# Shaping a nanobody against a Thermofilaceae thioesterase-like protein

The starting design is a nanobody lying across the β-strands of a fluoroacetyl-CoA-specific thioesterase-like domain-containing protein from Thermofilaceae. CDR1 rests on the target's Leu83, Trp93 and Tyr105, CDR2 reaches across to His61, Asp63 and Tyr65, and CDR3 covers the area around Trp97 and Leu102. Framework residues meet the target's Gln3, Arg84 and Thr86. Every structure and outcome here is computed, not measured.

Target: MSQGETFSRLYTVSREHIAKHVSLEGTGILSTPSMIAFMEEASRIFLDGKLPESQTTVGVHIDVYHVAPALLGSQVEIRGRVLRDTGKRVVLWLEAWCGETLIGYAVHERAVIDKKEYASRIISMIATKMGG

Starting nanobody: QVKLQESGGGLVQPGGSLRLSCASSVPVRDLPLTGWYRQAPGKQRELVAGIGRSGFTFYADSVKGRFTISRDDAKNTVFLQMNSLTTEDTAVYYCNAKRIAYRGFGEYWGQGTQVTVSS

In silico complex, binder last:
């Protein structure tokens, strides 16, 4: 991956993505956790395309601002740019747009992991807890 | 438009310290992302440190623990404190900022300040 490389991905706001506590009759608005989930998924998918099949990334930090609503049924574009890539860590600039309206933005850091090593650690944690 | 002016560069011996300043024509506390980049001769410009609107900071691995980015909202200035300098830190250092604009983000660069680490 190279510094400055960009990506984008479209998401449709669906019923599972709405902030139910502030939604009105027959409508809804994108929740902050769902906007973050779009940002994380878009980042992971982009990075997976740049990594060997044995590797992926996990999120370790996000500094995010949710600055405008997006309605149920609308499309949200996640735009990303690589700010720094050390091979072990990637720092990304992220934006969420609905048409011409900025929905949110973030600085996001992901760690590169080996899938089998990571799975082995989880299995070991489960075995310890079960034996315990 | 955001105008950025760097200062504080110069010649320093290995092991020494420098503090770079980046004065901004707009409130730095409102900028989504500000930071420092550097470019050594024959190399690509690389991120050194960044500071987000919340004050969250992040660093290149090569400078982590030696450099500190900070922000003084009252002075509209972003600083880079550089300690334990080595010859590998020799570069032109640039201040960078992002600002919310119509249908995107504007990105702004200072003119750069030279840091030379030499005995």

Numbering runs sequentially along each chain, with no antibody scheme. Mutations are always in the nanobody, and each mutant is built on and compared with the template, the best design so far.

## 1. Gly52 to Arg

Gly52, in CDR2, only grazes the target's Asp63. Changing it to Arg is expected to hurt badly, and the template stays. No reliable pose emerges. Arginine might seem a natural partner for aspartate, but there is probably too little room for so long a side chain.

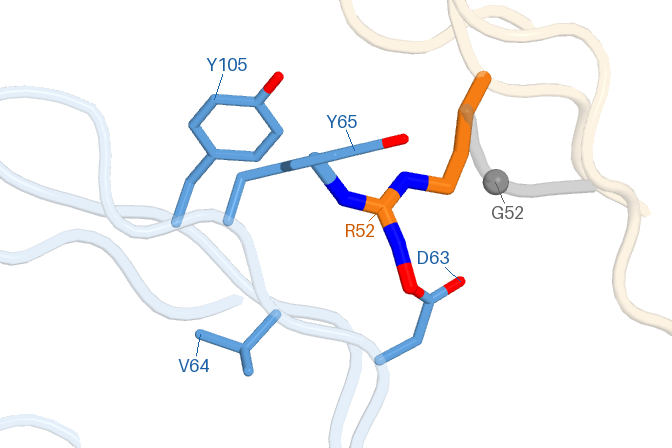
Gly52 to Arg near the target's Asp63, Val64, Tyr65 and Tyr105, with the old side chain gray, the new one orange and target residues blue. Only one of the repeated predictions is pictured each time, with dashes for its possible hydrogen bonds; the description keeps to bonds found in a majority of the models.

## 2. Leu33 to Pro

Leu33, in CDR1, lies against the target's Leu83 and Trp93. Proline here is expected to hurt and is dropped. It touches the target's Trp93 and Val107 but not Leu83, and the nanobody's Pro32 comes off Trp93. The short, rigid ring probably covers this hydrophobic patch less well.

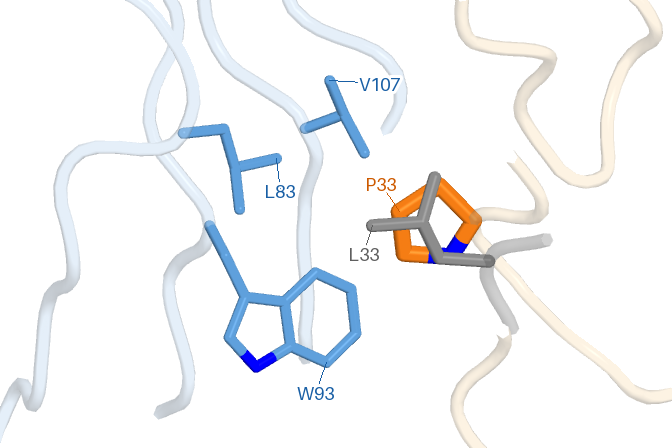
Leu33 to Pro, with the target's Leu83, Trp93 and Val107.

## 3. Ile100 to Glu

Ile100, in CDR3, leans on the target's Leu102. The change to Glu is expected to help, and this mutant becomes the template. Glutamate keeps that contact, while the nanobody's Arg103 gains a backbone hydrogen bond with the target's Arg79. A polar tip may suit this spot, though the contacts do not fully explain the gain.

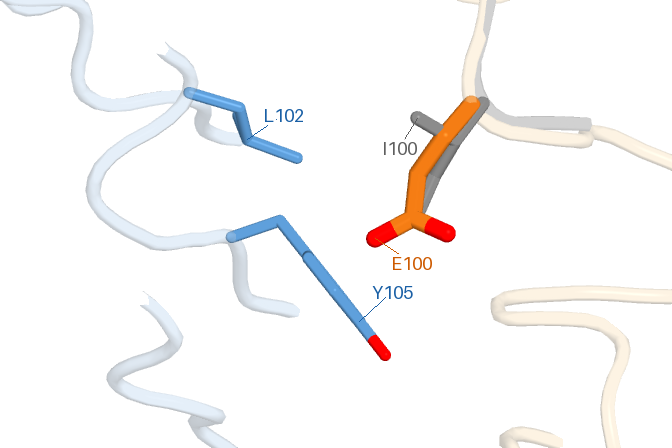
Ile100 to Glu, with the target's Leu102 and Tyr105.

## 4. Arg53 to Lys

Arg53, in CDR2, packs against the target's Tyr65 and hydrogen-bonds to its Tyr105. Lysine is expected to make little difference, so Arg stays. The packing survives and the hydrogen bond goes, suggesting that the bond adds little.

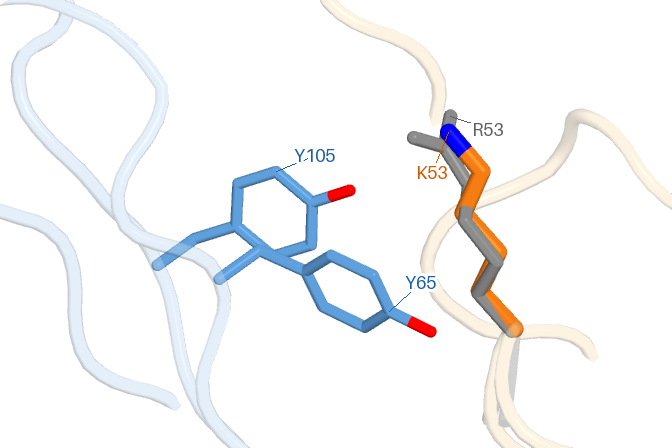
Arg53 to Lys, with the target's Tyr65 and Tyr105.

## 5. Arg53 to Lys and Phe105 to Ile

The same Lys53 mutation is paired with Phe105 to Ile in CDR3, where the ring spans the target's Trp93, Glu95, Trp97, Leu102 and Tyr105. Predicted binding is about level, and the template is unchanged. Ile105 keeps all those partners except Trp97. Lys53 holds the target's Tyr65 and Tyr105 and adds a backbone hydrogen bond with Asp63. An aromatic ring seems dispensable at nanobody position 105.

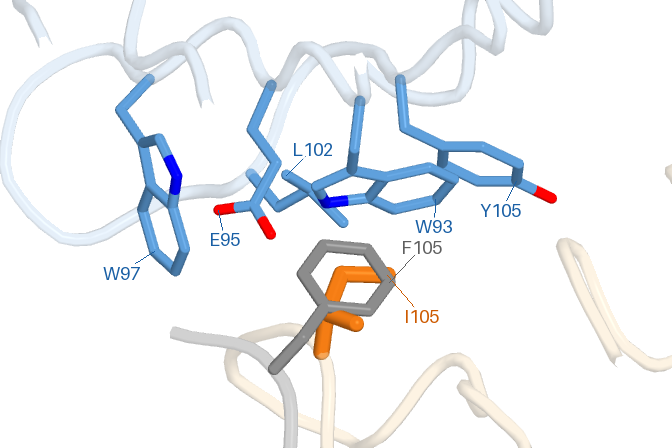
Phe105 to Ile, with the target's Trp93, Glu95, Trp97, Leu102 and Tyr105.

## 6. Leu33 to Pro and Phe56 to Met

In this template Leu33 touches the target's Trp93 and Val107, while Phe56, in CDR2, covers His61 and Asp63. Substituting Pro and Met is expected to hurt severely, and neither is kept. The mutant has no dependable pose. Proline was already unfavorable alone, and trading a flat ring for flexible methionine may compound the damage.

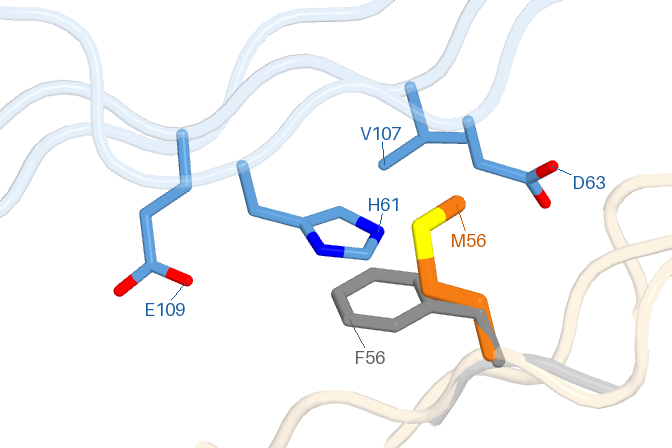
Phe56 to Met, with the mutant laid onto the earlier design's pose beside the target's His61, Asp63, Val107 and Glu109.

## 7. Gly52 to Asn and Glu100 to Thr

Gly52 skims the target's Asp63, and the nanobody's Glu100 rests on Leu102. Together, Asn and Thr at these positions are expected to hurt, so the template stands. Asn52 hydrogen-bonds to the target's Asp63 and packs on Val107, but Thr100 hardly reaches Leu102 or Tyr105. The nanobody's Arg103 also loses its bond to Arg79. A loosened CDR3 could be responsible, though either mutation may contribute.

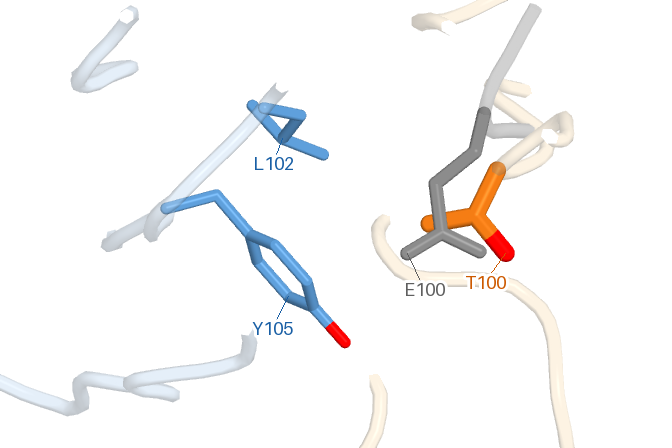
Glu100 to Thr, with the target's Leu102 and Tyr105.

## 8. Gly52 to Ser and Phe105 to Ile

Gly52, barely in contact with the target's Asp63, becomes Ser, and Phe105, on the patch around Trp93 and Trp97, becomes Ile. This pair is expected to help, and both enter the template. Ser52 hydrogen-bonds to the target's Asp63 and packs on Val107, which the nanobody's Phe56 now reaches too. Ile105 retains the target's Trp93, Glu95 and Leu102. A small hydroxyl beside a carboxylate is a plausible source of the gain, but serine is not tested alone.

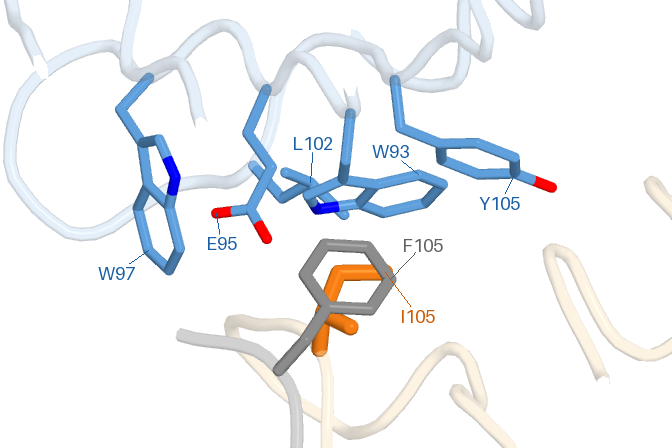
Phe105 to Ile, with the target's Trp93, Glu95, Trp97, Leu102 and Tyr105.

## 9. Lys98 to Phe

Lys98, in CDR3, lies on the target's Trp93, close to the like charge of Arg81. With Phe, predicted binding hardly moves, and Lys remains. The ring packs against both residues, so removing the apparent repulsion seems insufficient by itself.

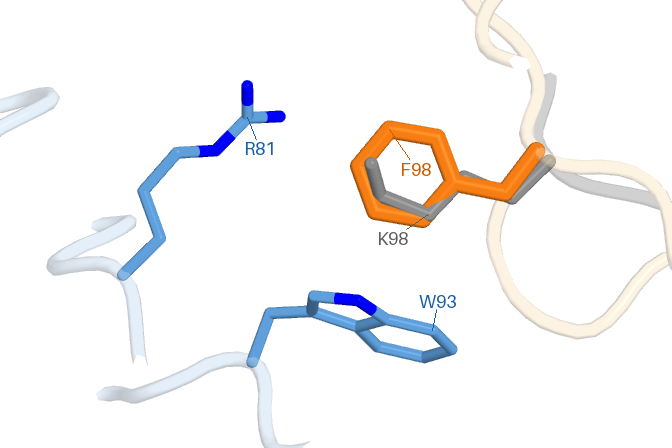
Lys98 to Phe, with the target's Arg81 and Trp93.

## 10. Arg53 to Lys and Tyr102 to Arg

Arg53 still contacts the target's Tyr65 and Tyr105, whereas the nanobody's Tyr102, in CDR3, now has no stable partner. Changing them to Lys and Arg is expected to neither help nor hurt, and the template holds. Lys53 keeps only Tyr65, and Arg102 finds no lasting contact, which probably explains the tolerance there.

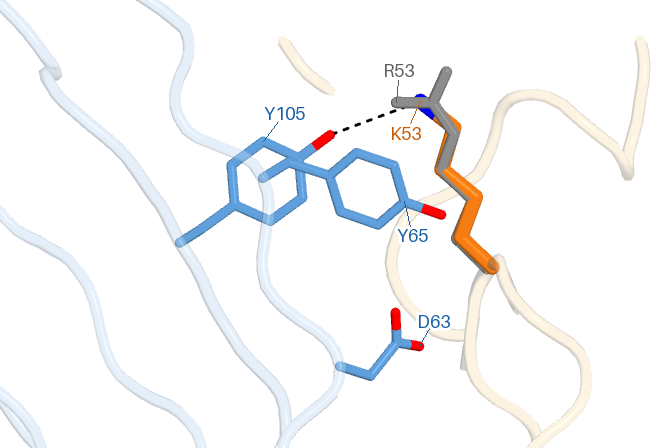
Arg53 to Lys, with the target's Asp63, Tyr65 and Tyr105.

## 11. Ser52 to Ile and Phe56 to Trp

Ser52 engages the target's Asp63 and Val107, and Phe56 sits on His61, Val107 and Glu109. Ile and Trp leave predicted binding roughly unchanged and are not adopted. Ile52 packs on Asp63 and Val107, while Trp56 covers His61, Val91 and Glu109. The nanobody's positions 52 and 54 both lose their hydrogen bonds to Asp63, so added packing may be compensating.

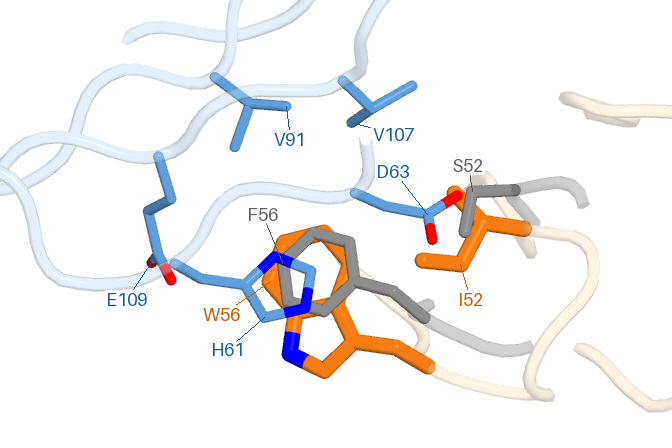
Phe56 to Trp and Ser52 to Ile, with the target's His61, Asp63, Val91, Val107 and Glu109.

## 12. Leu33 to Ser and Phe58 to Trp

Leu33 packs on the target's Leu83 and Trp93, and Phe58, in CDR2, on Leu83 and Val91. Moving to Ser and Trp is expected to hurt a great deal, and both are discarded. Trp58 keeps the old contacts and adds the target's Val107, but Ser33 makes no steady contact. Uncovering the hydrophobic patch is the likelier cause, although tryptophan's bulk cannot be excluded.

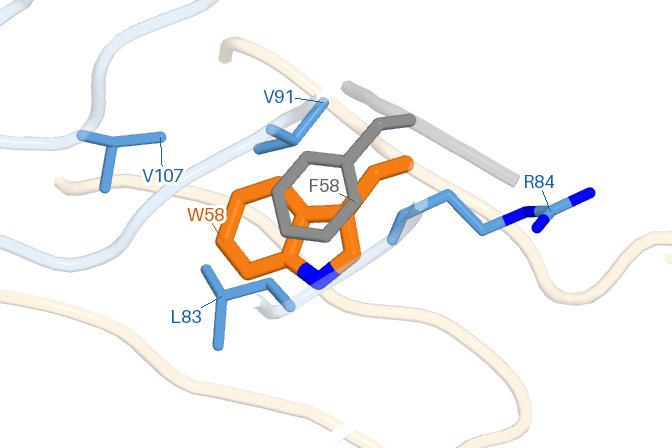
Phe58 to Trp, with the target's Leu83, Arg84, Val91 and Val107.

## 13. Phe56 to Thr and Ile105 to Phe

Phe56, on the target's His61, Val107 and Glu109, becomes Thr, while Ile105, on Trp93, Glu95 and Leu102, reverts to Phe. The combination is expected to hurt, leaving the template in place. Phe105 regains the target's Trp97 and Tyr105. Thr56 keeps His61 and hydrogen-bonds to Asp63, but gives up Val107 and Glu109. Since Phe and Ile seemed interchangeable at 105 earlier, suspicion falls on losing the ring at 56.

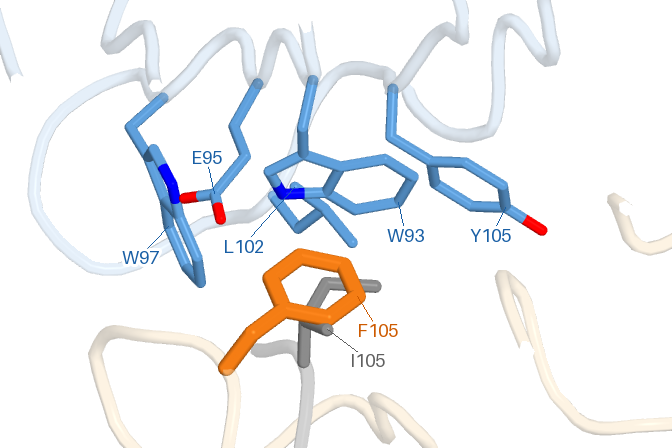
Ile105 to Phe, with the target's Trp93, Glu95, Trp97, Leu102 and Tyr105.

## 14. Pro32 to Ala and Lys98 to Phe

Pro32, in CDR1, touches the target's Trp93 and Tyr105, and Lys98 sits on Trp93 near Arg81. Ala and Phe together are expected to help, giving a new template. Ala32 keeps Tyr105 and Phe98 keeps Trp93. The nanobody's Ile105 extends to the target's Trp97 and Tyr105, and its Arg103 forms a main-chain hydrogen bond with Leu102. Phe98 alone was neutral, so alanine appears to make the difference, at least in its company, perhaps by letting CDR3 settle closer.

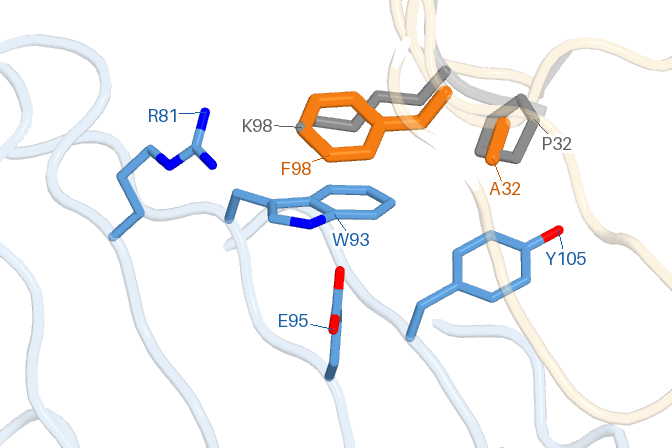
Pro32 to Ala and Lys98 to Phe, with the target's Arg81, Trp93, Glu95 and Tyr105.

## 15. Ser52 to Asn and Ser54 to Asp

Both CDR2 serines hydrogen-bond to the target's Asp63, and Ser52 also touches Val107. Asn52 with Asp54 is expected to hurt sharply, and the serines stay. No convincing pose is found. Asp54 would put a negative charge beside Asp63, a likely repulsion, though Asn52 also appeared in an earlier unfavorable pair.

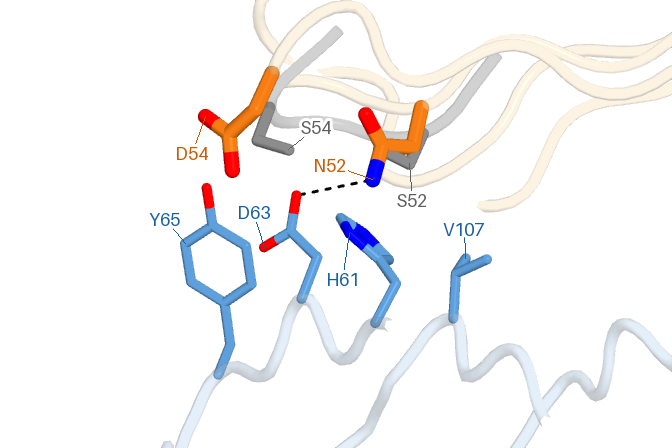
Ser52 to Asn and Ser54 to Asp, with the target's His61, Asp63, Tyr65 and Val107.

## 16. Leu33 to Ile and Phe58 to Glu

Leu33 and Phe58 share the target's Leu83, and touch Trp93 and Val91 respectively. Replacing them with Ile and Glu is expected to hurt heavily, so the template is retained. The nanobody adopts a different pose, with Ile33 on the target's Arg84 and Val91 and Glu58 hydrogen-bonded to Thr86. The hydrophobic patch probably rejects the carboxylate, but isoleucine's shape may matter too.

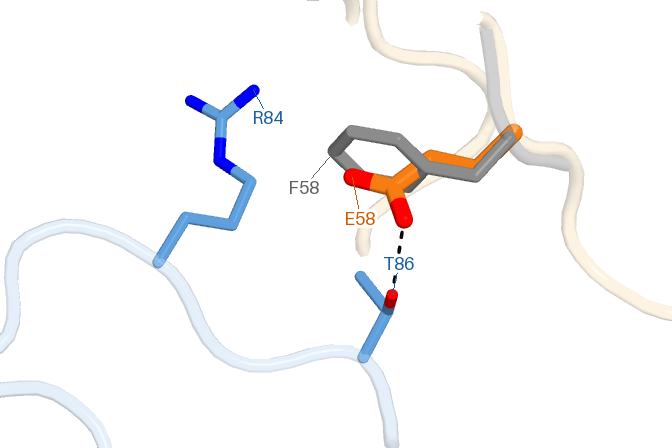
Phe58 to Glu, with the old nanobody laid onto the new pose beside the target's Arg84 and Thr86.

## What this target wants

The best design is mutant 14, carrying Ala32, Ser52, Phe98, Glu100 and Ile105. It is predicted to bind far better than the start, with a confidently modelled interface.

Final nanobody: QVKLQESGGGLVQPGGSLRLSCASSVPVRDLALTGWYRQAPGKQRELVAGISRSGFTFYADSVKGRFTISRDDAKNTVFLQMNSLTTEDTAVYYCNAFREAYRGIGEYWGQGTQVTVSS

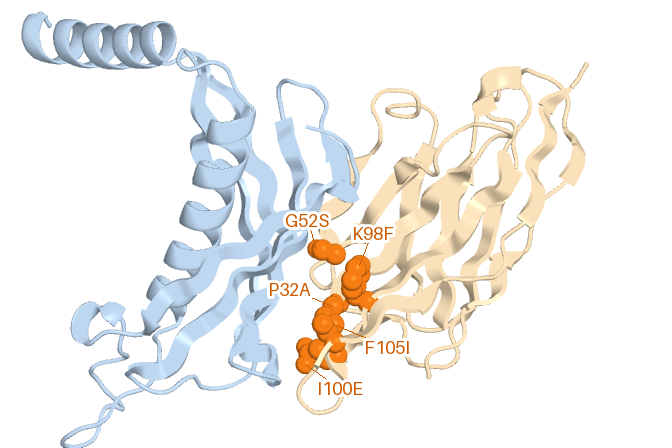
The final complex, with the target pale blue, the nanobody pale orange and side chains that differ from the start as orange spheres.

The predictions favor hydrophobic cover over the target's Leu83, Val91 and Trp93, supplied by the nanobody's Leu33 and Phe58. Every mutant altering either fares worse, though the evidence for 58 comes only from pairs. In CDR2 they favor serines at 52 and 54 facing the target's Asp63, and an aromatic ring at 56 over His61. Ile52 is tolerated alongside Trp56, and either Arg or Lys serves at 53.

In CDR3, the predictions prefer Glu to Ile at 100 and accept Ile or Phe at 105, against the target's Trp93 and Leu102. Phe98 is favored in combination with Ala32. They argue against Arg at 52 and Pro at 33 and, less certainly, against Asn at 52, Ser at 33, Met or Thr at 56, and acidic side chains at 54 or 58.